User: A phenylalanine on a helix of cytosine deaminase lies in the middle of the site this nanobody (VHH) is designed against. How does the binder meet it?

Target sequence: MAILSDMDAFGVRVAYQQAKKSYDEGGIPIGSCIVHTTSRGVEVLGQGHNSRVQKSSATLHGEISALEDAGRLKAEVYRGATIYTTLSPCIMCTGAILLYKIPRVVIAENRNFVGGEELLRKNGVEVVVLDDDQCKELMGRFIKERPNIWYEDIGENVPNA

Starting binder: QLQLQESGPGLVKPSETLSLTCTVSGGSISTRDVLWGWIRQPPGKGLEWIGHIFYGEDINYEPSLENRVTISVDTSKNQFSLKLSSVTAADTAVYYCARGDTPTFRLHRGQGTLVTVSS

Here is the predicted structure of the unmutated complex.
Amino acid sequence: MAILSDMDAFGVRVAYQQAKKSYDEGGIPIGSCIVHTTSRGVEVLGQGHNSRVQKSSATLHGEISALEDAGRLKAEVYRGATIYTTLSPCIMCTGAILLYKIPRVVIAENRNFVGGEELLRKNGVEVVVLDDDQCKELMGRFIKERPNIWYEDIGENVPNA
Amino acid sequence: QLQLQESGPGLVKPSETLSLTCTVSGGSISTRDVLWGWIRQPPGKGLEWIGHIFYGEDINYEPSLENRVTISVDTSKNQFSLKLSSVTAADTAVYYCARGDTPTFRLHRGQGTLVTVSS
Repeated sequence: MAILSDMDAFGVRVAYQQAKKSYDEGGIPIGSCIVHTTSRGVEVLGQGHNSRVQKSSATLHGEISALEDAGRLKAEVYRGATIYTTLSPCIMCTGAILLYKIPRVVIAENRNFVGGEELLRKNGVEVVVLDDDQCKELMGRFIKERPNIWYEDIGENVPNA
Repeated sequence: QLQLQESGPGLVKPSETLSLTCTVSGGSISTRDVLWGWIRQPPGKGLEWIGHIFYGEDINYEPSLENRVTISVDTSKNQFSLKLSSVTAADTAVYYCARGDTPTFRLHRGQGTLVTVSS
């Protein structure tokens, strides 16, 4: 078991609650939150969940929803941020993280999906991958229940079954 | 000032139930957008989440403990509790109750209480 800082453990729980909210609404259970660490403390910039189902959106993955909730920010704010997300970010969300030069990503799990972790690391982003059982269970359950929706969300067809 | 105080027996016999109470002062346990939970640290090991409750009925447990753990709330006493059944020496740890304030991203822990499982 990896030793977690109190704040990372809490950040993953915040992202999980967004994922659970999405699941309870019938949506894809991927949640994210973005925090800014300053000398004065930690501040939530935004949070959200995948809204493909809820808003009929091609782009509102958990990470993008959290960025949208944070709104329009100056570049230096992103450079002091950490993003917490329940599932490995896809290439679209990886691009957003790189665009704004967000220096740190904490990923709850990457067993159900592995996205742009290598690209993030190559570009100097600190990537922490946990093996969070609650997040794995929730996402795994959704994939079993609604595989068409999940594979649609990552631009794929359901594997041969 | 928000304060969390753990209370309960410091010594529990194997196979019995570990029972702890967290008393909350300077804030209401009924507050929305707040996570309430229990964390433990076994000797020489890292912190381990036991579970949390989100206001109302959203109880989330560590899957490996799910069949032995109960977290409950008593709003009239502004308290929440932990019961961990069928304890063994592996359950010896310092136990902390915690409040996670989602809007301000603040984590408050109690001082911690050592619970030893021993004959």

Model: That residue is the target's Phe10, and the binder's Leu35, Phe105 and Leu107 gather around it. The structures and the effects on binding are computational predictions, not measured in any experiment. The binder's CDR2 loop meets target Tyr16 and Gln17, while its framework reaches target Asp6, Arg13, Asp133 and Gln134. Numbering runs sequentially along each chain, without an antibody scheme.

User: What does Phe105Val do in the binder's CDR3?

Model: Phe105 rests against target Met7, Phe10, Gly11 and Val14 on the helix, and Val35, Val42, Val44 and Tyr84 on the strands. With valine the modelled interface deteriorates, so the starting design remains the baseline. The variant has no reliable placement on the target, probably because valine is too short to fill this largely hydrophobic pocket.

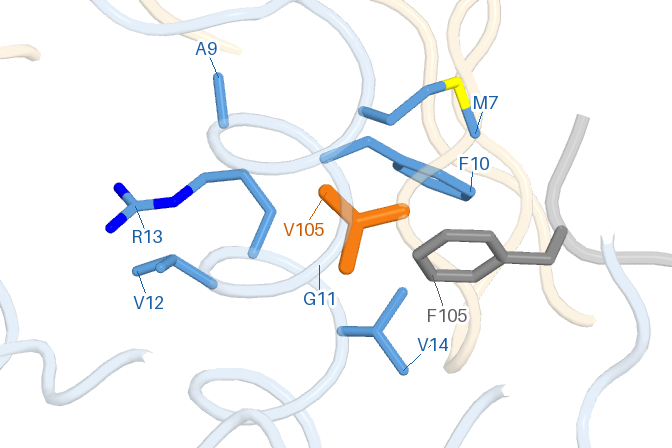
Phe105Val is laid onto the earlier pose, with the old side chain gray, the new one orange, and target residues including Met7, Phe10 and Val14 blue. Throughout, dashed lines are the polar contacts of just the one model drawn; only those that persist from model to model count as bonds in the text.

User: What about Phe54Ser in CDR2?

Model: Phe54 lies against target Gln17. The modelled interface deteriorates, and the mutation is dropped. No dependable pose emerges, but a small polar serine would plausibly lose the broad surface the ring offers to the glutamine.

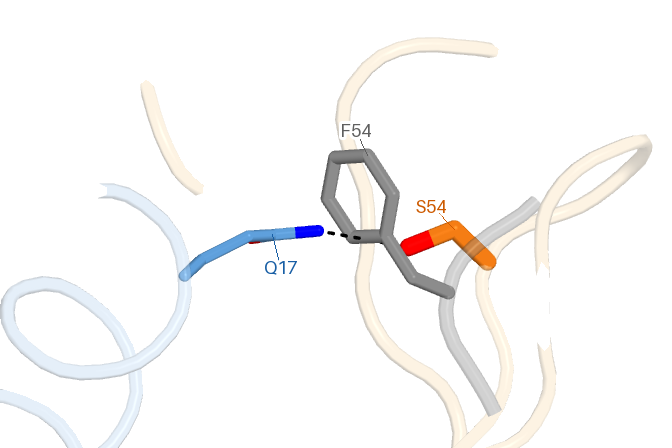
Phe54Ser is shown with target Gln17.

User: And Arg106Trp in CDR3?

Model: Arg106 only grazes target Phe10. Tryptophan makes the modelled interface deteriorate, so arginine stays. The binder's position becomes uncertain, and that faint original contact does not explain why.

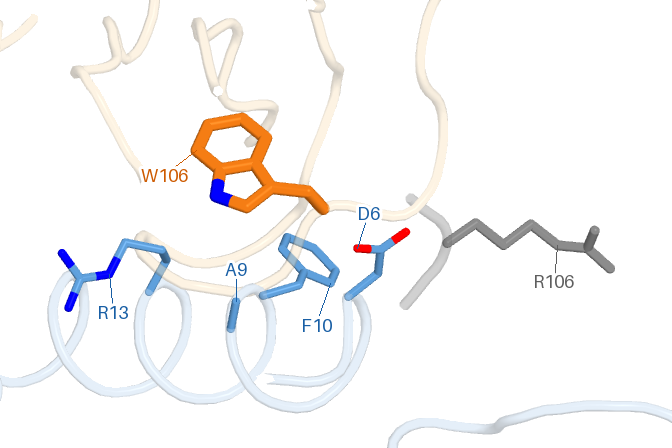
Arg106Trp is overlaid on the earlier pose near target Asp6, Ala9, Phe10 and Arg13.

User: How does Leu35Val fare in CDR1?

Model: Leu35 touches Phe10, Arg13 and Gln17 along one face of the target helix. The modelled interface deteriorates and the baseline stands. There is no trustworthy pose to inspect, though valine, also hydrophobic but shorter, may fail to span those helical turns.

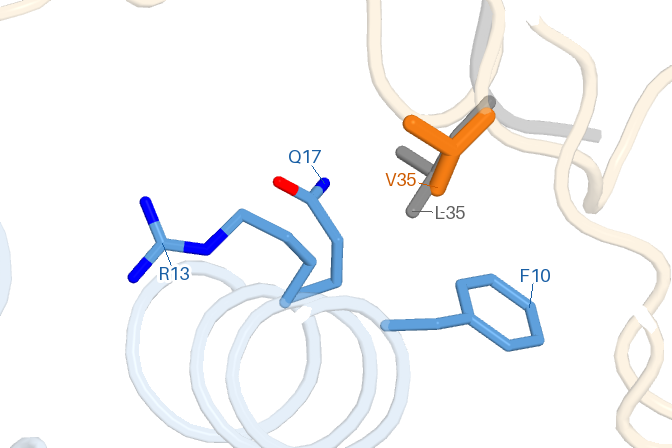
Leu35Val is placed on the earlier pose beside target Phe10, Arg13 and Gln17.

User: What happens with Tyr55Asn in CDR2?

Model: Tyr55 has no consistent contact with the target. The modelled interface improves greatly, and this variant becomes the baseline. Asn55 makes no consistent contact either. Elsewhere, binder Phe105 gains packing against target Cys33, while binder Tyr61 loses a backbone hydrogen bond to target Gln134. An indirect effect on how the binder sits is possible, but these contacts do not account for so large a gain.

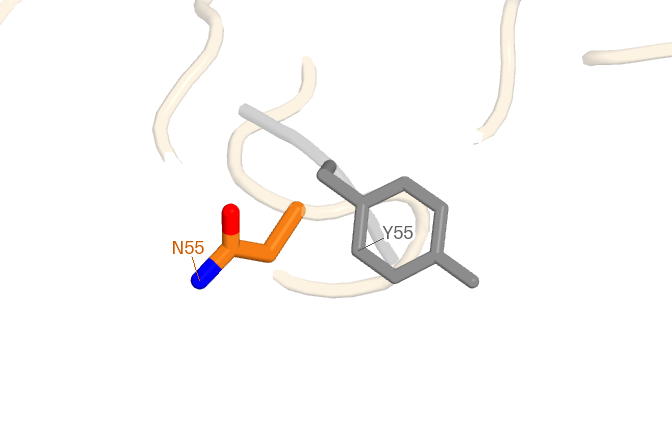
Tyr55Asn is shown with no target residue close enough to draw.

User: What does Asn60Lys do in the same loop?

Model: Asn60 packs against target Tyr16 and hydrogen-bonds to it. With lysine the modelled interface deteriorates sharply, leaving the Tyr55Asn baseline in place. The variant finds no convincing pose, perhaps because a long, charged side chain fits poorly beside the tyrosine ring.

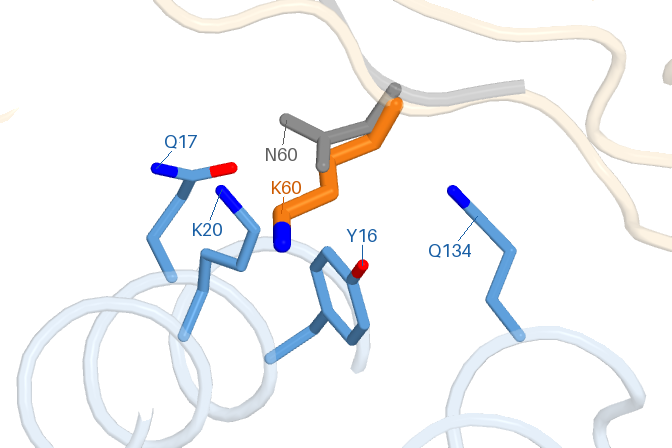
Asn60Lys is overlaid on the earlier pose with target Tyr16, Gln17, Lys20 and Gln134.

User: And Leu107Lys in CDR3?

Model: Leu107 sits against target Asp6 and Phe10. The modelled interface deteriorates badly, so leucine is kept. No reliable placement results. Lysine could in principle pair with the aspartate, but losing hydrophobic cover for Phe10 probably costs more.

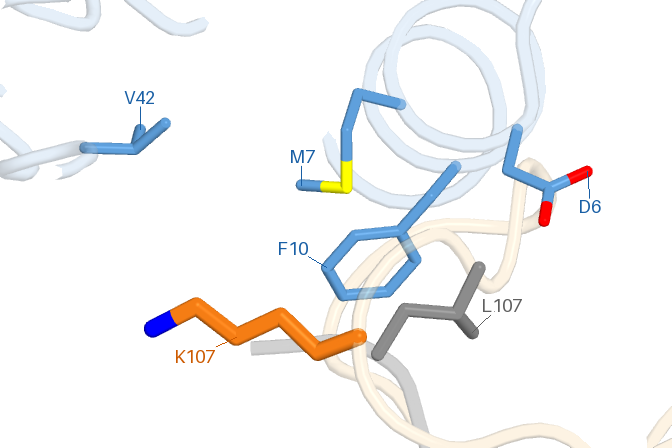
Leu107Lys is laid onto the earlier pose beside target Asp6, Met7, Phe10 and Val42.

User: How about Asp101Met, also in CDR3?

Model: Asp101 makes only glancing contact with target Phe10. This trial brings a large deterioration in the modelled interface, and aspartate stays. The pose is unresolved, and the contacts offer no explanation. The aspartate may help shape the loop, though that is conjecture.

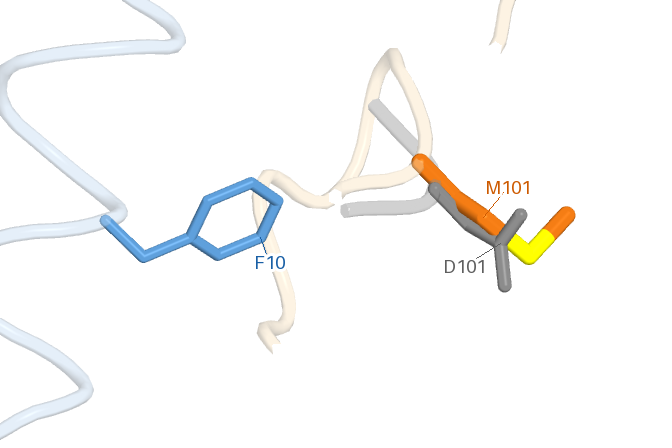
Asp101Met is placed on the earlier pose near target Phe10.

User: What comes of reversing a charge in CDR1 with Arg32Asp?

Model: Arg32 has no steady partner on the target. The modelled interface is essentially unchanged, and the baseline keeps arginine. Asp32 also lacks a partner, which likely explains why either charge is tolerated.

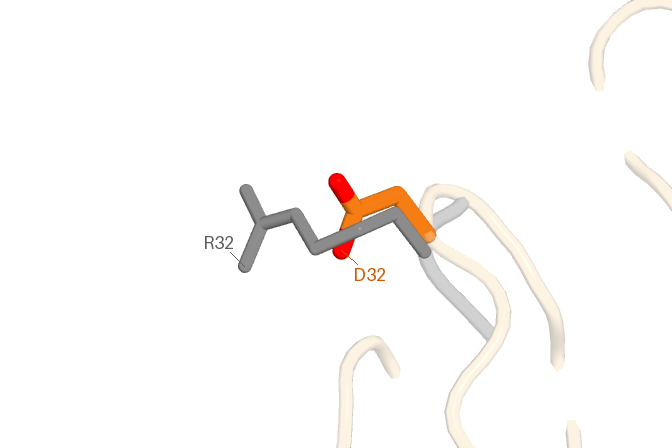
Arg32Asp appears with no target residue near enough to show.

User: What about His52Leu in CDR2?

Model: In the baseline, His52 packs against target Tyr16 and Gln17 and hydrogen-bonds to Gln17. The modelled interface deteriorates markedly, so histidine remains. Leucine touches target Arg13 and Tyr16, but its side chain cannot form the hydrogen bond. Binder Asn60 also loses its hydrogen bond to Tyr16, and binder Leu47 and Glu62 lose their packing on target Asp6 and Asp133, respectively. Histidine's polar ring seems to help align the wider interface.

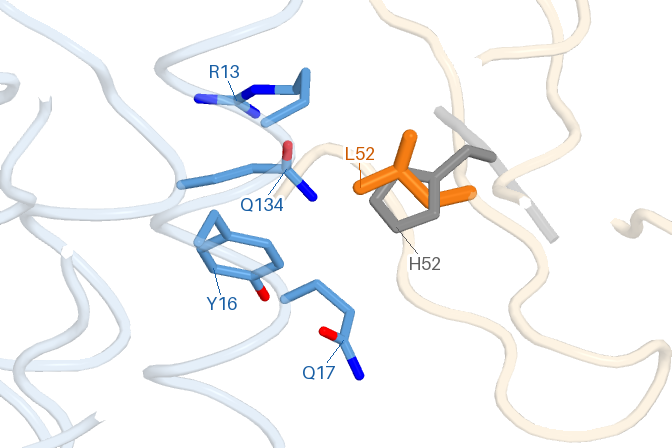
His52Leu is shown among target Arg13, Tyr16, Gln17 and Gln134.

User: How does Asn60His compare with the baseline?

Model: It replaces the asparagine that touches and hydrogen-bonds to target Tyr16. The modelled interface deteriorates severely, and the mutation is set aside. As with lysine, no clear pose forms, suggesting limited room for anything larger than asparagine.

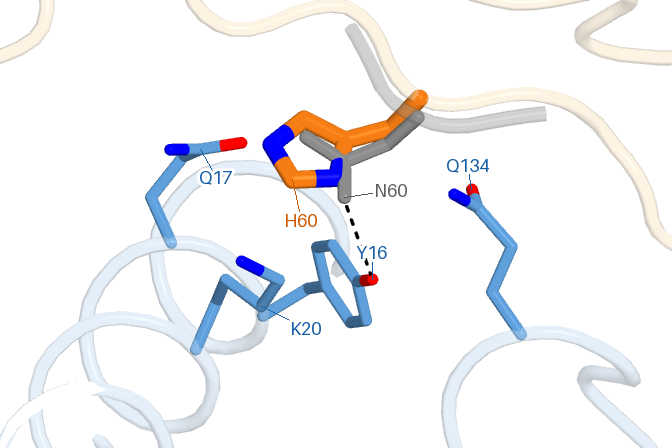
Asn60His is shown with target Tyr16, Gln17, Lys20 and Gln134.

User: And Asn60Ser?

Model: The same packing and hydrogen bond with target Tyr16 are at stake. Here the modelled interface improves, and Asn60Ser joins Tyr55Asn in the baseline. Serine still touches Tyr16 but lacks the hydrogen bond. Binder Leu47 also loses contact with target Asp6, as does binder Phe105 with target Cys33. Taken with lysine and histidine, this suggests that small size matters more here than the hydrogen bond.

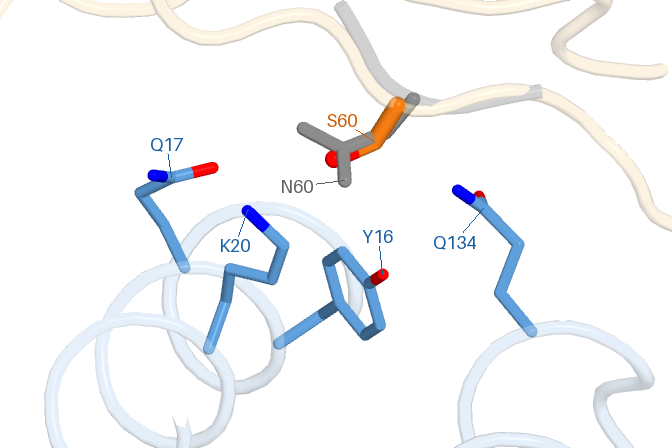
Asn60Ser appears beside target Tyr16, Gln17, Lys20 and Gln134.

User: What does Asp58His do in CDR2?

Model: Asp58 hydrogen-bonds to target Gln17 and forms a salt bridge with target Lys20, while lying near the like charge of target Asp24. The modelled interface deteriorates greatly, so aspartate is retained. The variant cannot be placed with confidence. A mostly neutral histidine would ease the repulsion, but giving up the salt bridge probably outweighs that relief.

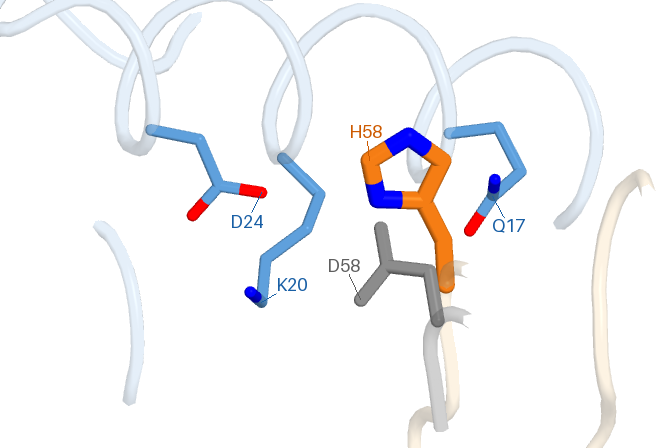
Asp58His is shown with target Gln17, Lys20 and Asp24.

User: And nearby Gly56Leu?

Model: Gly56 makes no lasting target contact. The modelled interface holds about level, and glycine stays in the baseline. Leucine finds no lasting contact either, so its added bulk presumably lies clear of the target.

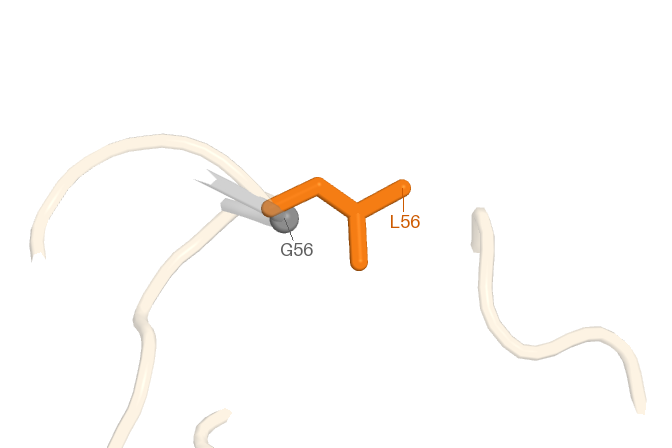
Gly56Leu is shown with no target residue within drawing range.

User: What happens with Pro103Arg in CDR3?

Model: Pro103 just brushes target Val44. The modelled interface improves substantially, and Pro103Arg is added to the baseline. Arginine itself only skims target Val44 and Gln47. However, binder Thr102 gains a backbone hydrogen bond to Gln47, binder Leu107 now reaches target Met7, and binder Leu47 again touches target Asp6. Removing proline's backbone constraint may let the loop settle more closely, so the gain need not come from arginine's charge.

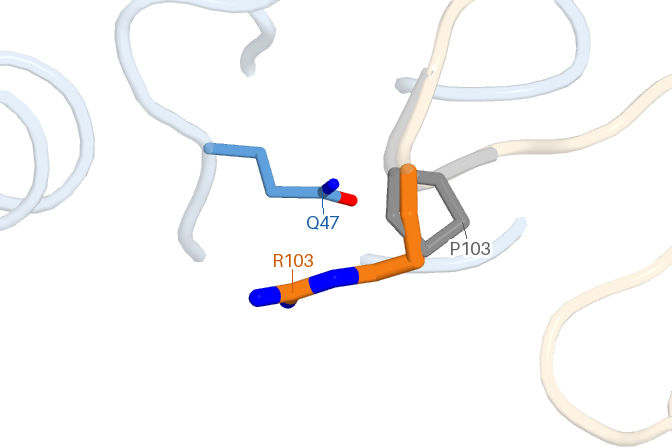
Pro103Arg is shown beside target Gln47.

User: How does Gly100Met fare in that loop?

Model: Gly100 scarcely reaches target Phe10. With methionine the modelled interface deteriorates steeply, and the baseline is unchanged. Met100 does pack against Phe10, and binder Trp49 gains contact with target Gln134. Yet binder Leu35, Ser60 and Glu62 lose their packing on target Phe10, Tyr16 and Asp133, respectively. The new side chain may act as a wedge, making its own contact while displacing others.

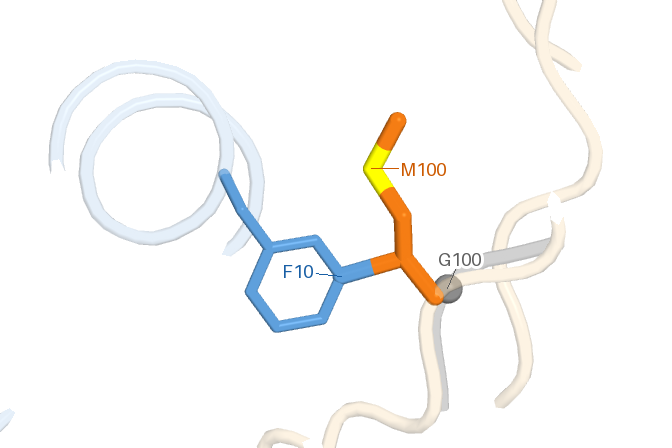
Gly100Met is shown with target Phe10.

User: What does Phe105Val do on the present baseline?

Model: Phe105 still occupies the target pocket lined by Met7, Phe10, Gly11, Val14, Val35, Val42, Val44 and Tyr84. The modelled interface deteriorates heavily, so phenylalanine stays. Valine retains only a faint touch on Phe10. Binder Arg106 loses a hydrogen bond to the backbone of target Val42, and binder Leu47 and Leu107 come away from target Asp6 and Met7, respectively. Both trials of this mutation point to the ring as an anchor.

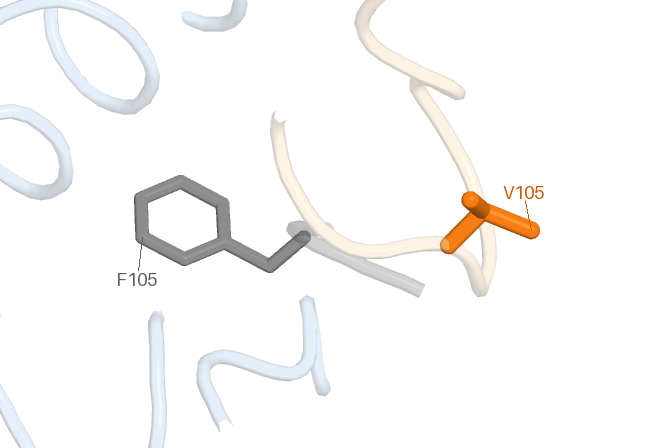
Phe105Val is shown with the old binder laid onto the new pose and no target residue close enough to draw.

User: And Thr102Ser in CDR3?

Model: Thr102 rests on target Val14 and makes a backbone hydrogen bond to target Gln47. The modelled interface stays much the same, and threonine is kept. Serine preserves both contacts, although binder Leu35 and Arg109 lose packing on target Phe10 and Asp6, respectively. Threonine's extra methyl group appears to matter little.

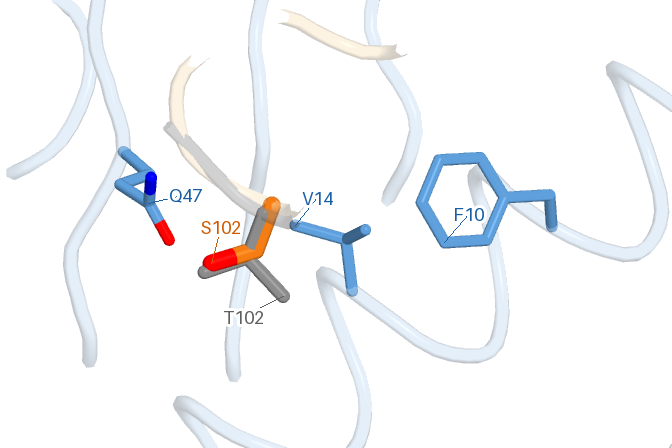
Thr102Ser is shown with target Phe10, Val14 and Gln47.

User: Which design comes out best overall?

Model: The one carrying Tyr55Asn, Asn60Ser and Pro103Arg. Its modelled interface improves greatly over the start and is predicted with confidence.

Final binder: QLQLQESGPGLVKPSETLSLTCTVSGGSISTRDVLWGWIRQPPGKGLEWIGHIFNGEDISYEPSLENRVTISVDTSKNQFSLKLSSVTAADTAVYYCARGDTRTFRLHRGQGTLVTVSS

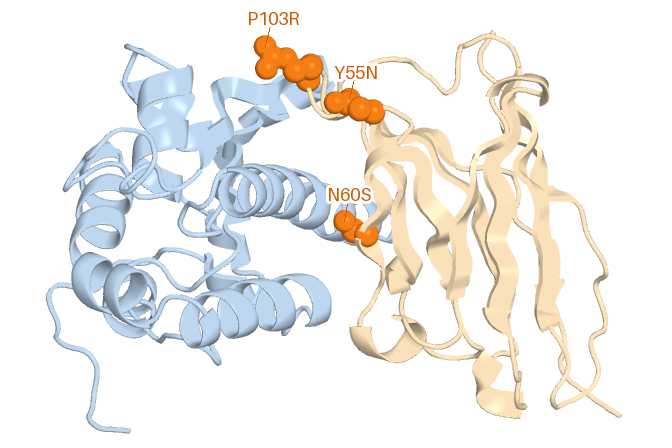
The whole final complex shows the target in pale blue and the binder in pale orange, with side chains that differ from the start as orange spheres.

User: What does this target want from a binder?

Model: The predictions favor hydrophobic packing around target Phe10: a large aromatic side chain at binder position 105 to fill the pocket between helix and strands, supported by leucines at 35 and 107. Along the more polar part of the helix, they favor binder His52 hydrogen-bonding to target Gln17, binder Phe54 lying against that glutamine, binder Asp58 pairing with target Lys20, and a small serine at binder position 60 beside target Tyr16. In the final model, binder Arg106 also hydrogen-bonds to the backbone of target Val42, and binder Arg109 forms a salt bridge with target Asp6, though no trial tests that bridge.

Binder positions with little direct contact matter too. The models prefer asparagine to tyrosine at 55, arginine to proline at 103, and aspartate to methionine at 101, while tolerating the mutations tried at 32, 56 and 102. They argue against shrinking 35, 54 or 105, adding bulk at 60, 100 or 106, putting lysine at 107, or giving up the polar pairings at 52 and 58.